An arginine on a helix marks this site, next to an aspartate and between a hydrophobic loop and a pair of carboxylates further along the chain. The target is a ubiquitin-like protease family profile domain-containing protein from Bradyrhizobium. Every structure here is predicted, and every verdict on binding is computed from those models, not measured.

Target sequence: MADFLFLPVNDASATDLNRRGSHWSFLLVDRRVRGRLVAYHYDSVLGYNDRFAATIAERVGANLQDAPISQQRNEYDCGVFVVDGTRALVSRLAAGPQPDLNLRNLVVDRRAL

Starting antibody Fv: VH: QVQLQQSDAELVKPGASVKISCKASGYDFTLYHMHWVKQKPEQGLEWIGYIHPRKGTTKYNEKFKGKATLTADKSSSTAYMQLNSLTSEDSAVYFCKMGPPGYWGQGTTLTVSS VL: DIVMTQSQKFMSTSLGNRVSVTCKASQNIQIVLAWFQQKPGQSPKTLIYSATRRFSGVPDRFTGSGSGTDFTLTINNVQSEDLAEYFCQQYYSDPETFGGGTKLEIK

Structure prediction before any mutation:
């Protein structure tokens, strides 16, 4: 069983076909402490996906926490933040037992997509 | 400098309709939901609903379905709330509010009087 | 509907003191909670969202804490301009609902 789980978050509604998703964020779920799962929510438009992240956290039995990440300045870069944020966190998780989960200084690169 | 500028106070008769405007500036109007909130003196705050300006989709508090209609005009960065079949119970201050993070409009006072 | 309860309607304090305003949700809302300040005759202003995140321009003497059902807004080093009513709001599920408010008086 993996210690960490990355889950995408979108504002789409499966129950309202007229409500298409317009924004992506992600969760890092820390499963290292049995019975005390924590889901860190990284949203490059802070606050936007809070309820959707909370719904996913509930389904996986995790307590949701807000996590720092640099903020996008346009309407179309959220996917780049998800990819580059995930890539940075994966790299940090591989490097040691106490990774820095703070992405406030994340630099995004569209070319790497 | 985000600003939500609402239309002026209204004095109207029972049975009439009113349309309150909320003009947004200083941010991407299409990036956030626009919410509407009712406040009566001594009765607190009630959520009316929201509109997604890009998609045009709406969500209403069941209490306000049939009472309120939310629309948005992307070209003018303006959200609107129409209130129908007005009664004295509709007398209140109405706010528009940007979704999280949330800036509030200055409020529009509606007085429904015989 | 999720009921948001602020059990203290009024609180009184002195300048420089620390006060805590509490809010209880009728069900688990994770961290999907905001706090607002409303001064007499003014529109509300957002203080906190995501339960703990200060909104732009909010002094760091305002802090939010809690998750699940129990939430606290703490005001350290209370200033005269903090005379206001404070509301919590859940935005976890529709309809979004507000607490009844807590009026802070400063002696």
């Amino acid at each position: 069983m993996a210690d960490f789980l990355f889950l995408p978050v979108n504002d789409a509604s499966a129950t309202d076909l007229n409500r298409r998703g317009s924004h992506w964020s992600f969760l890092l779920v820390d499963r290292r402490v049995r019975g005390r799962l924590v889901a860190y929510h990284y949203d490059s438009v802070l606050g936007y996906n809070d309820r959707f992240a909370a719904t996913i956290a509930e389904r996986v039995g995790a307590n949701l926490q807000d996590a720092p990440i640099s903020q996008q300045r346009n309407e179309y870069d959220c996917g780049v933040f998800v990819v580059d944020g995930t890539r940075a966190l994966v790299s940090r998780l591989a490097a040691g037992p106490q990774p820095d989960l703070n992405l406030r200084n994340l630099v995004v690169d569209r070319r790497a997509l | 400098q985000v600003q939500l500028q609402q239309s002026d106070a209204e004095l109207v008769k029972p049975g009439a309709s009113v349309k309150i405007s909320c003009k947004a500036s200083g941010y991407d109007f299409t990036l956030y939901h626009m919410h509407w909130v009712k406040q009566k003196p001594e009765q607190g705050l009630e959520w009316i609903g929201y509109i997604h300006p890009r998609k045009g989709t709406t969500k209403y508090n069941e209490k306000f379905k049939g009472k309120a209609t939310l629309t948005a005009d992307k070209s003018s960065s303006t959200a609107y709330m129409q209130l129908n079949s007005l009664t004295s119970e509709d007398s209140a201050v109405y706010f528009c509010k940007m979704g999280p993070p949330g800036y509030w409009g200055q409020g529009t006072t509606l007085t429904v009087s015989s | 509907d999720i009921v948001m309860t602020q059990s203290q309607k009024f609180m009184s304090t002195s300048l420089g003191n620390r006060v805590s305003v509490t809010c209880k949700a009728s069900q688990n809302i994770q961290i999907v909670l905001a706090w607002f300040q409303q001064k007499p005759g003014q529109s509300p202003k957002t203080l906190i969202y995501s339960a703990t995140r200060r909104f732009s321009g909010v002094p760091d003497r305002f802090t939010g804490s809690g998750s699940g059902t129990d939430f606290t807004l703490t005001i350290n080093n209370v200033q005269s301009e903090d005379l206001a009513e404070y509301f919590c709001q859940q935005y976890y599920s529709d309809p979004e609902t507000f607490g009844g408010g807590t009026k802070l008086e400063i002696k």

Numbering is sequential along each chain. Binder residues are marked heavy or light, and all others belong to the target. Each trial modifies the reference, the best design so far.

## Trial 1

Heavy P100S and light Q30I/V32N replace a proline resting on Gly47, a glutamine touching Ala54 and hydrogen-bonding to the Leu64 backbone, and a valine against Asp50 and Arg51. The set is predicted to be severely damaging. No reliable pose emerges, so blaming lost packing or the missing hydrogen bond is conjecture.

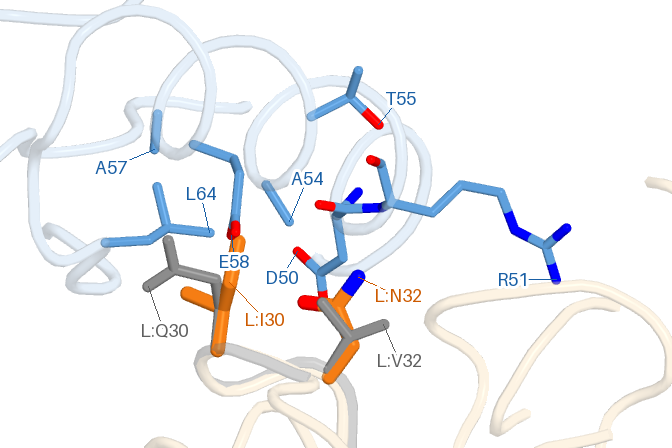
Light Q30I/V32N overlaid on the earlier pose near Asp50, Arg51 and Leu64, with old side chains gray, new ones orange and target residues blue. In every panel, a dashed line is a polar contact in that particular model; some don't hold up in repeat predictions, and the text doesn't count them.

## Trial 2

Heavy D28E/K55H joins light Y91H/S93T. Heavy Asp28 lies near Glu75, heavy Lys55 bonds to the Arg20 backbone, light Tyr91 bonds to Asp50, and light Ser93 grazes Arg51. The combination is predicted to be neutral, and the reference stays. Light His91 loses Asp50 but keeps a backbone hydrogen bond to Arg51. New heavy-chain packing on Tyr48 and Gln72 may offset the losses.

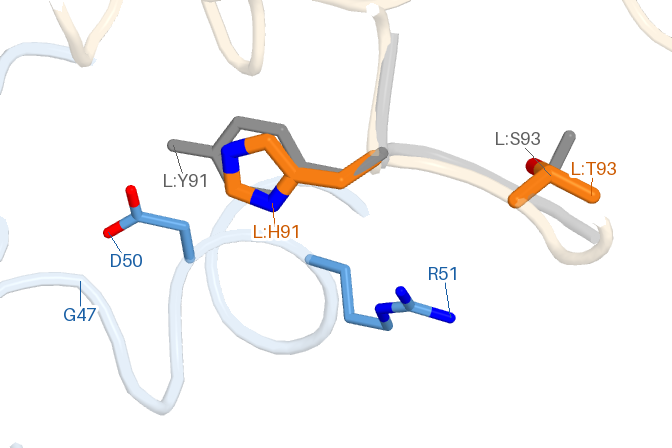
Light Y91H/S93T beside Gly47, Asp50 and Arg51.

## Trial 3

Heavy Y50P/P100Y changes residues that brush Arg19 and contact Gly47, while light R53W/Y91I changes the partners of Asp66 and Asp50. This is predicted to be strongly deleterious. The binder cannot be placed confidently, perhaps because both aspartates lose polar partners.

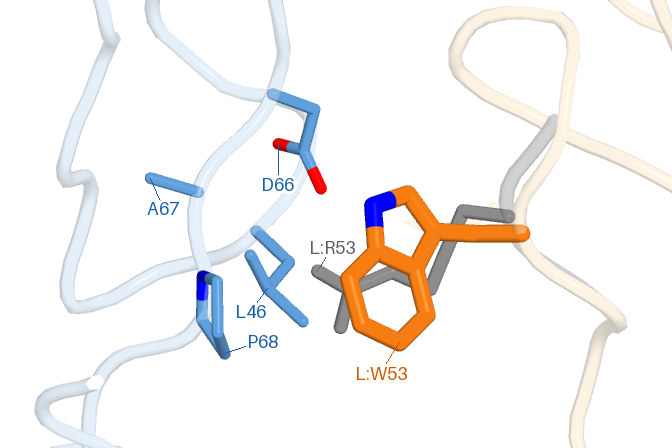
Light R53W overlaid on the earlier pose near Leu46 and Asp66.

## Trial 4

Light N28Q/I31N/Y91I replaces an asparagine skimming Glu58, an isoleucine lying across Leu64, Gln65 and Asp66, and the tyrosine bonded to Asp50. Together they are predicted to be very damaging. Without a trustworthy pose, lost strand packing and the missing ring are only candidate causes.

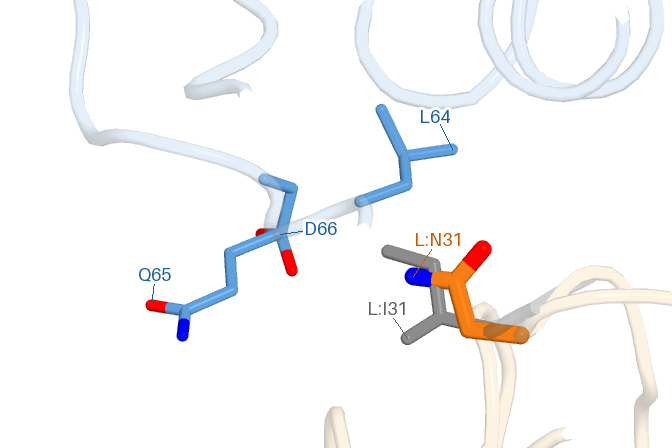
Light I31N with Leu64, Gln65 and Asp66.

## Trial 5

Heavy Y50W and light Y49W/Y91A/Y92L replace tyrosines that respectively graze Arg19, cover Leu46 and Gly47, bond to Asp50 and touch Ala54. The result is predicted to be highly deleterious, with no dependable pose. Aliphatic residues at light 91 recur in such setbacks, though never as the only change.

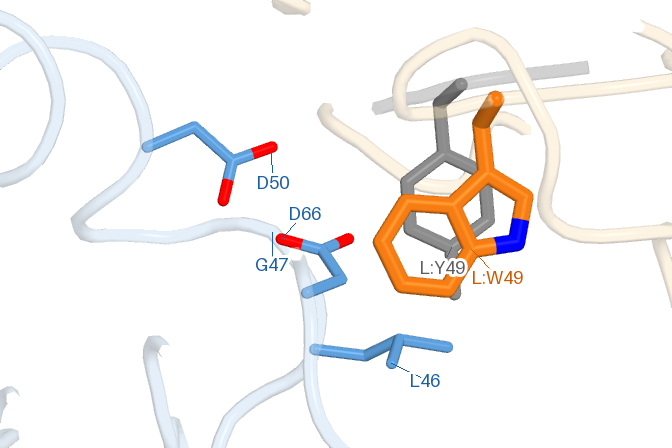
Light Y49W near Leu46 and Gly47.

## Trial 6

Light Y92R replaces a tyrosine resting on Ala54. It is predicted to be beneficial and enters the reference. The arginine keeps that packing, hydrogen-bonds to Thr55 and forms a salt bridge with Glu58. Its aliphatic stem apparently substitutes for the ring while its charged tip reaches further along the helix.

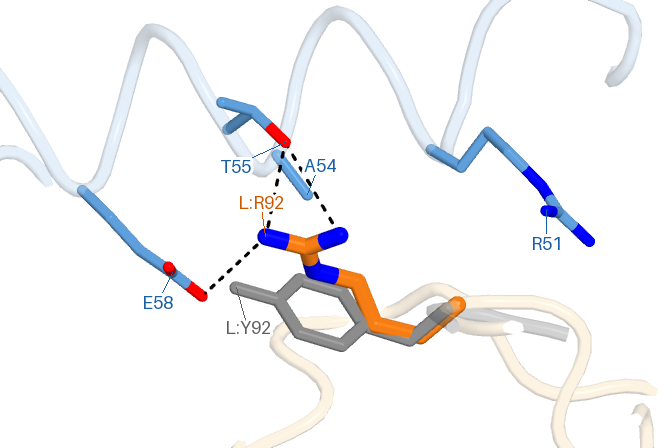
Light Y92R with Ala54, Thr55 and Glu58.

## Trial 7

Heavy Y32T accompanies light Q30H/D94N. The tyrosine touches Val45, the glutamine bonds to the Ala62 and Leu64 backbone, and the aspartate pairs with Arg51. These replacements are predicted to be advantageous, and all carry forward. Heavy Thr32 meets Tyr48, light His30 hydrogen-bonds to Glu58, and light Asn94 holds Arg51 through a hydrogen bond. The new contacts may outweigh the lost salt bridge, but individual contributions are unresolved.

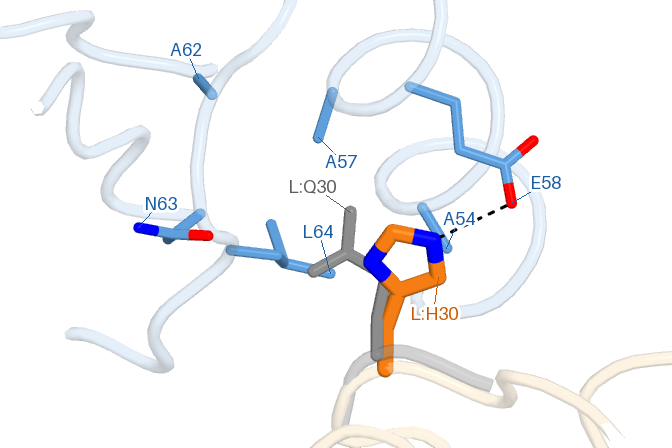
Light Q30H among Ala54, Glu58, Ala62 and Leu64.

## Trial 8

Heavy T32Y/P101S and light N94D alter residues contacting Tyr48, Leu46 and Arg51, respectively. The trial is predicted to be deleterious. Val45 packing and the Arg51 salt bridge return, but heavy Ser101 scarcely reaches Leu46 and heavy His52 loses its hydrogen bond to Tyr48. A looser fit around that stretch may be responsible.

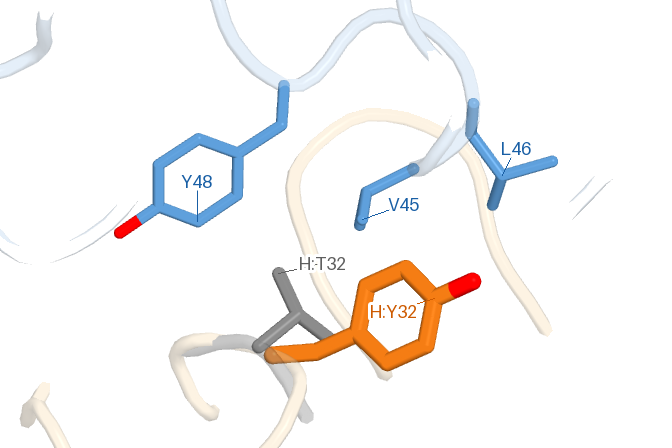
Heavy T32Y with Val45, Leu46 and Tyr48.

## Trial 9

Heavy H33Q removes a ring lying against Tyr48. The replacement is predicted to be tolerated, leaving the reference unchanged. Glutamine only brushes Tyr48, suggesting that this particular contact contributes little.

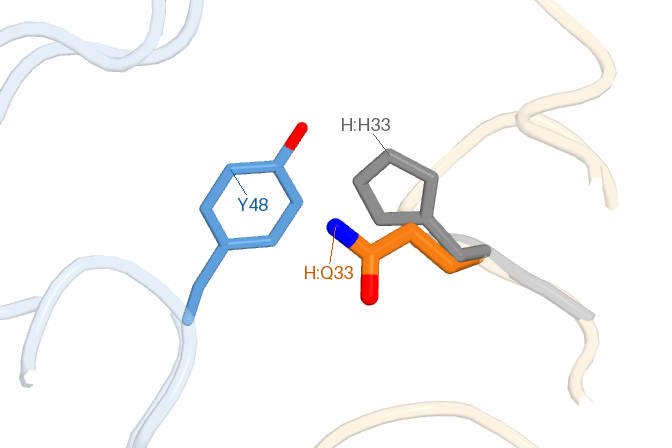
Heavy H33Q beside Tyr48.

## Trial 10

Heavy T30D/T32W replaces threonines touching Glu75 and Tyr48, and light R53V replaces an arginine engaging Asp66, Ala67 and Pro68. This set is predicted to be damaging. Tryptophan spreads over Val45, Leu46 and Tyr48, but valine cannot form the Asp66 salt bridge, and heavy Asp30 brings negative charge near Glu75. Electrostatic costs plausibly exceed the packing gain.

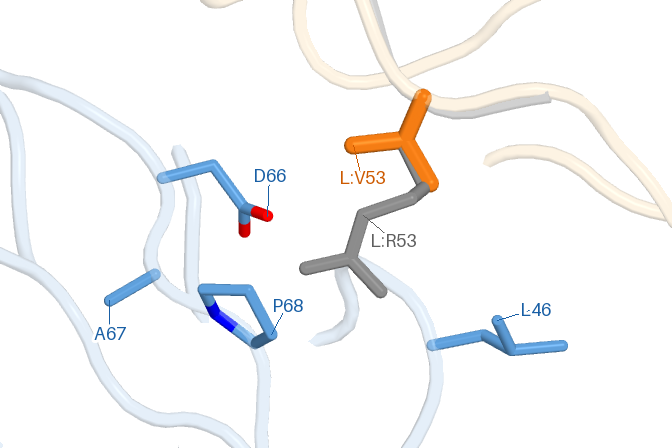
Light R53V near Asp66, Ala67 and Pro68.

## Trial 11

Heavy P101W exchanges the proline against Leu46. On its own, it is predicted to be deleterious. Tryptophan contacts Leu46 and Gly47, but heavy Pro100 leaves Gly47 and heavy His52 no longer bonds to Tyr48. The broad, rigid ring probably disturbs the surrounding fit.

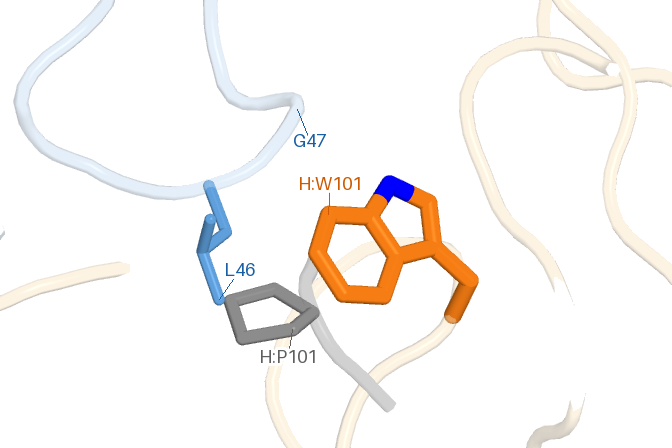
Heavy P101W by Leu46 and Gly47, with the old binder overlaid on the new pose.

## Trial 12

Heavy D28G removes a side chain by Asn74 and Glu75, while light I31L/R53H/S93Y changes residues that cover Leu64 through Asp66, pair with Asp66 and graze Arg51. The combination is predicted to be damaging. Glycine makes no lasting contact, leucine retains the strand packing, and histidine offers Asp66 only a hydrogen bond. The lost salt bridge is again a suspect.

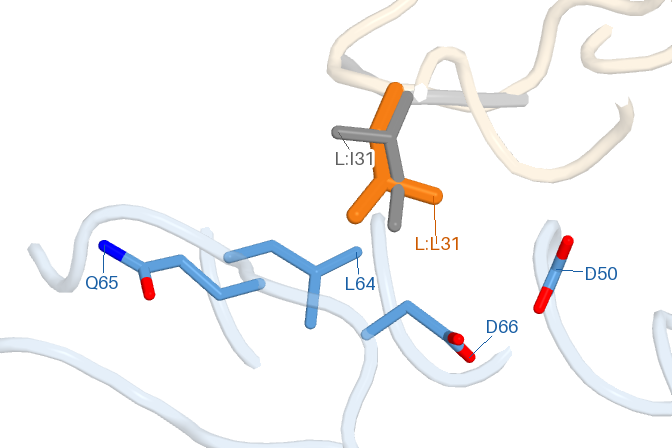
Light I31L against Leu64, Gln65 and Asp66.

## Trial 13

Heavy P100G removes the ring sitting on Gly47. The effect is predicted to be neutral, so the reference stands. Glycine just skims Leu46, which suggests that the proline's packing is dispensable.

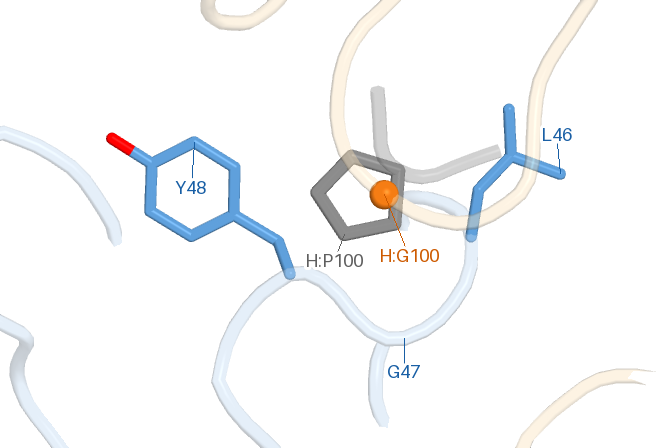
Heavy P100G near Leu46, Gly47 and Tyr48.

## Trial 14

Heavy T30N/K55H/P100G/P101R replaces a threonine against Glu75, a lysine brushing Arg20 through Ser22, and prolines on Gly47 and Leu46. The variant is predicted to be beneficial and becomes the reference. Hydrogen bonds now link heavy Asn30 to Glu75, heavy His55 to Ser22 and heavy Arg101 to the Gln72 backbone. Collectively, they probably more than repay the lost proline packing.

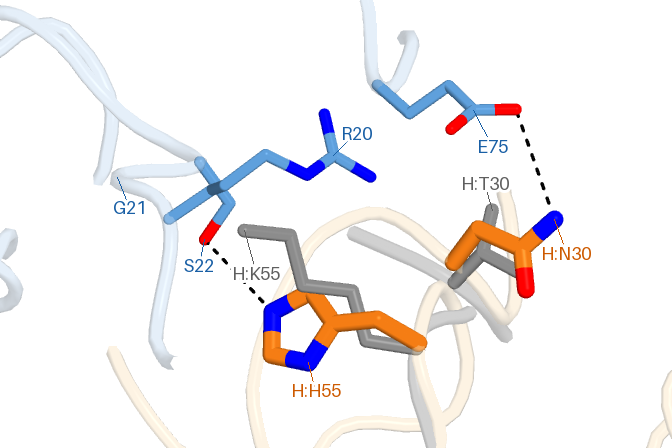
Heavy T30N/K55H with Arg20, Ser22 and Glu75.

## Trial 15

Heavy R54E reverses a charge paired with Glu75, and light I31Y/Y49W enlarges residues on the Leu64 strand and Leu46. These changes are predicted to be deleterious. Heavy Glu54 pairs with Arg20 instead, light Tyr31 bonds to His41, and light Trp49 stays on Leu46. Glu75 loses both its salt bridge and its hydrogen bond from heavy Asn30, which may explain the decline.

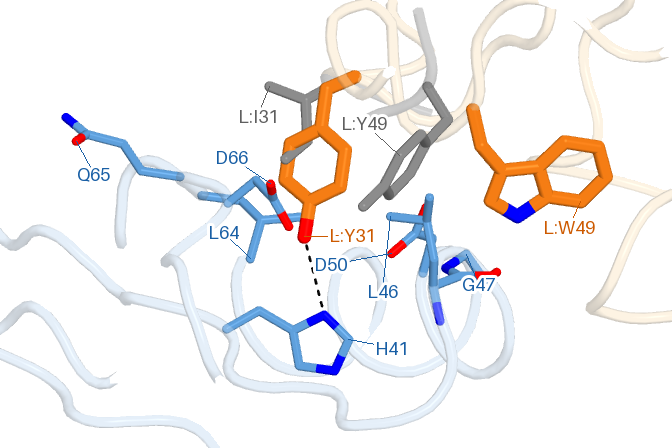
Light I31Y/Y49W near His41, Leu46 and Leu64.

## The resulting design

The best design comes from trial 14 and carries heavy T30N/Y32T/K55H/P100G/P101R and light Q30H/Y92R/D94N. Relative to the start, these are predicted to be strongly advantageous.

Final sequence: VH: QVQLQQSDAELVKPGASVKISCKASGYDFNLTHMHWVKQKPEQGLEWIGYIHPRHGTTKYNEKFKGKATLTADKSSSTAYMQLNSLTSEDSAVYFCKMGGRGYWGQGTTLTVSS VL: DIVMTQSQKFMSTSLGNRVSVTCKASQNIHIVLAWFQQKPGQSPKTLIYSATRRFSGVPDRFTGSGSGTDFTLTINNVQSEDLAEYFCQQYRSNPETFGGGTKLEIK

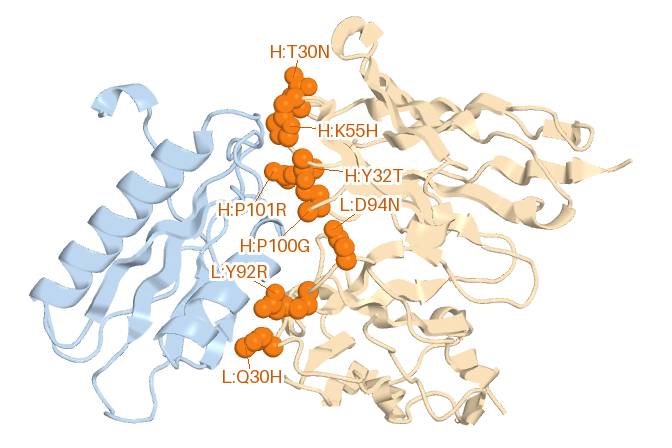
The final complex, with the target pale blue, the binder pale orange and side chains that differ from the start as orange spheres.

## What the target wants

The predictions favor positive charges and hydrogen-bond donors facing the target's carboxylates. The clearest case is light Arg92 at Glu58, the only improvement isolated by a single replacement. Grouped trials also support light Arg53 at Asp66, light His30 at Glu58, and heavy Arg54 and Asn30 at Glu75.

Around Asp50 and Arg51, the models favor a polar ring at light 91, with light Asn94 and Glu96 meeting the arginine. Light Ile31 supplies aliphatic packing on the strand, light Tyr49 covers Leu46, and heavy Thr32 and His52 fit against Tyr48. Heavy His55 and the flexible heavy Arg101 add hydrogen bonds to the loops, while heavy 33 and 100 allow some variation.

The predictions disfavor tryptophan at heavy 101. Less certainly, because other replacements accompany them, they also argue against large rings at heavy 32, aliphatic residues at light 91, loss of the positive charge at light 53, and acidic side chains at heavy 30 or 54.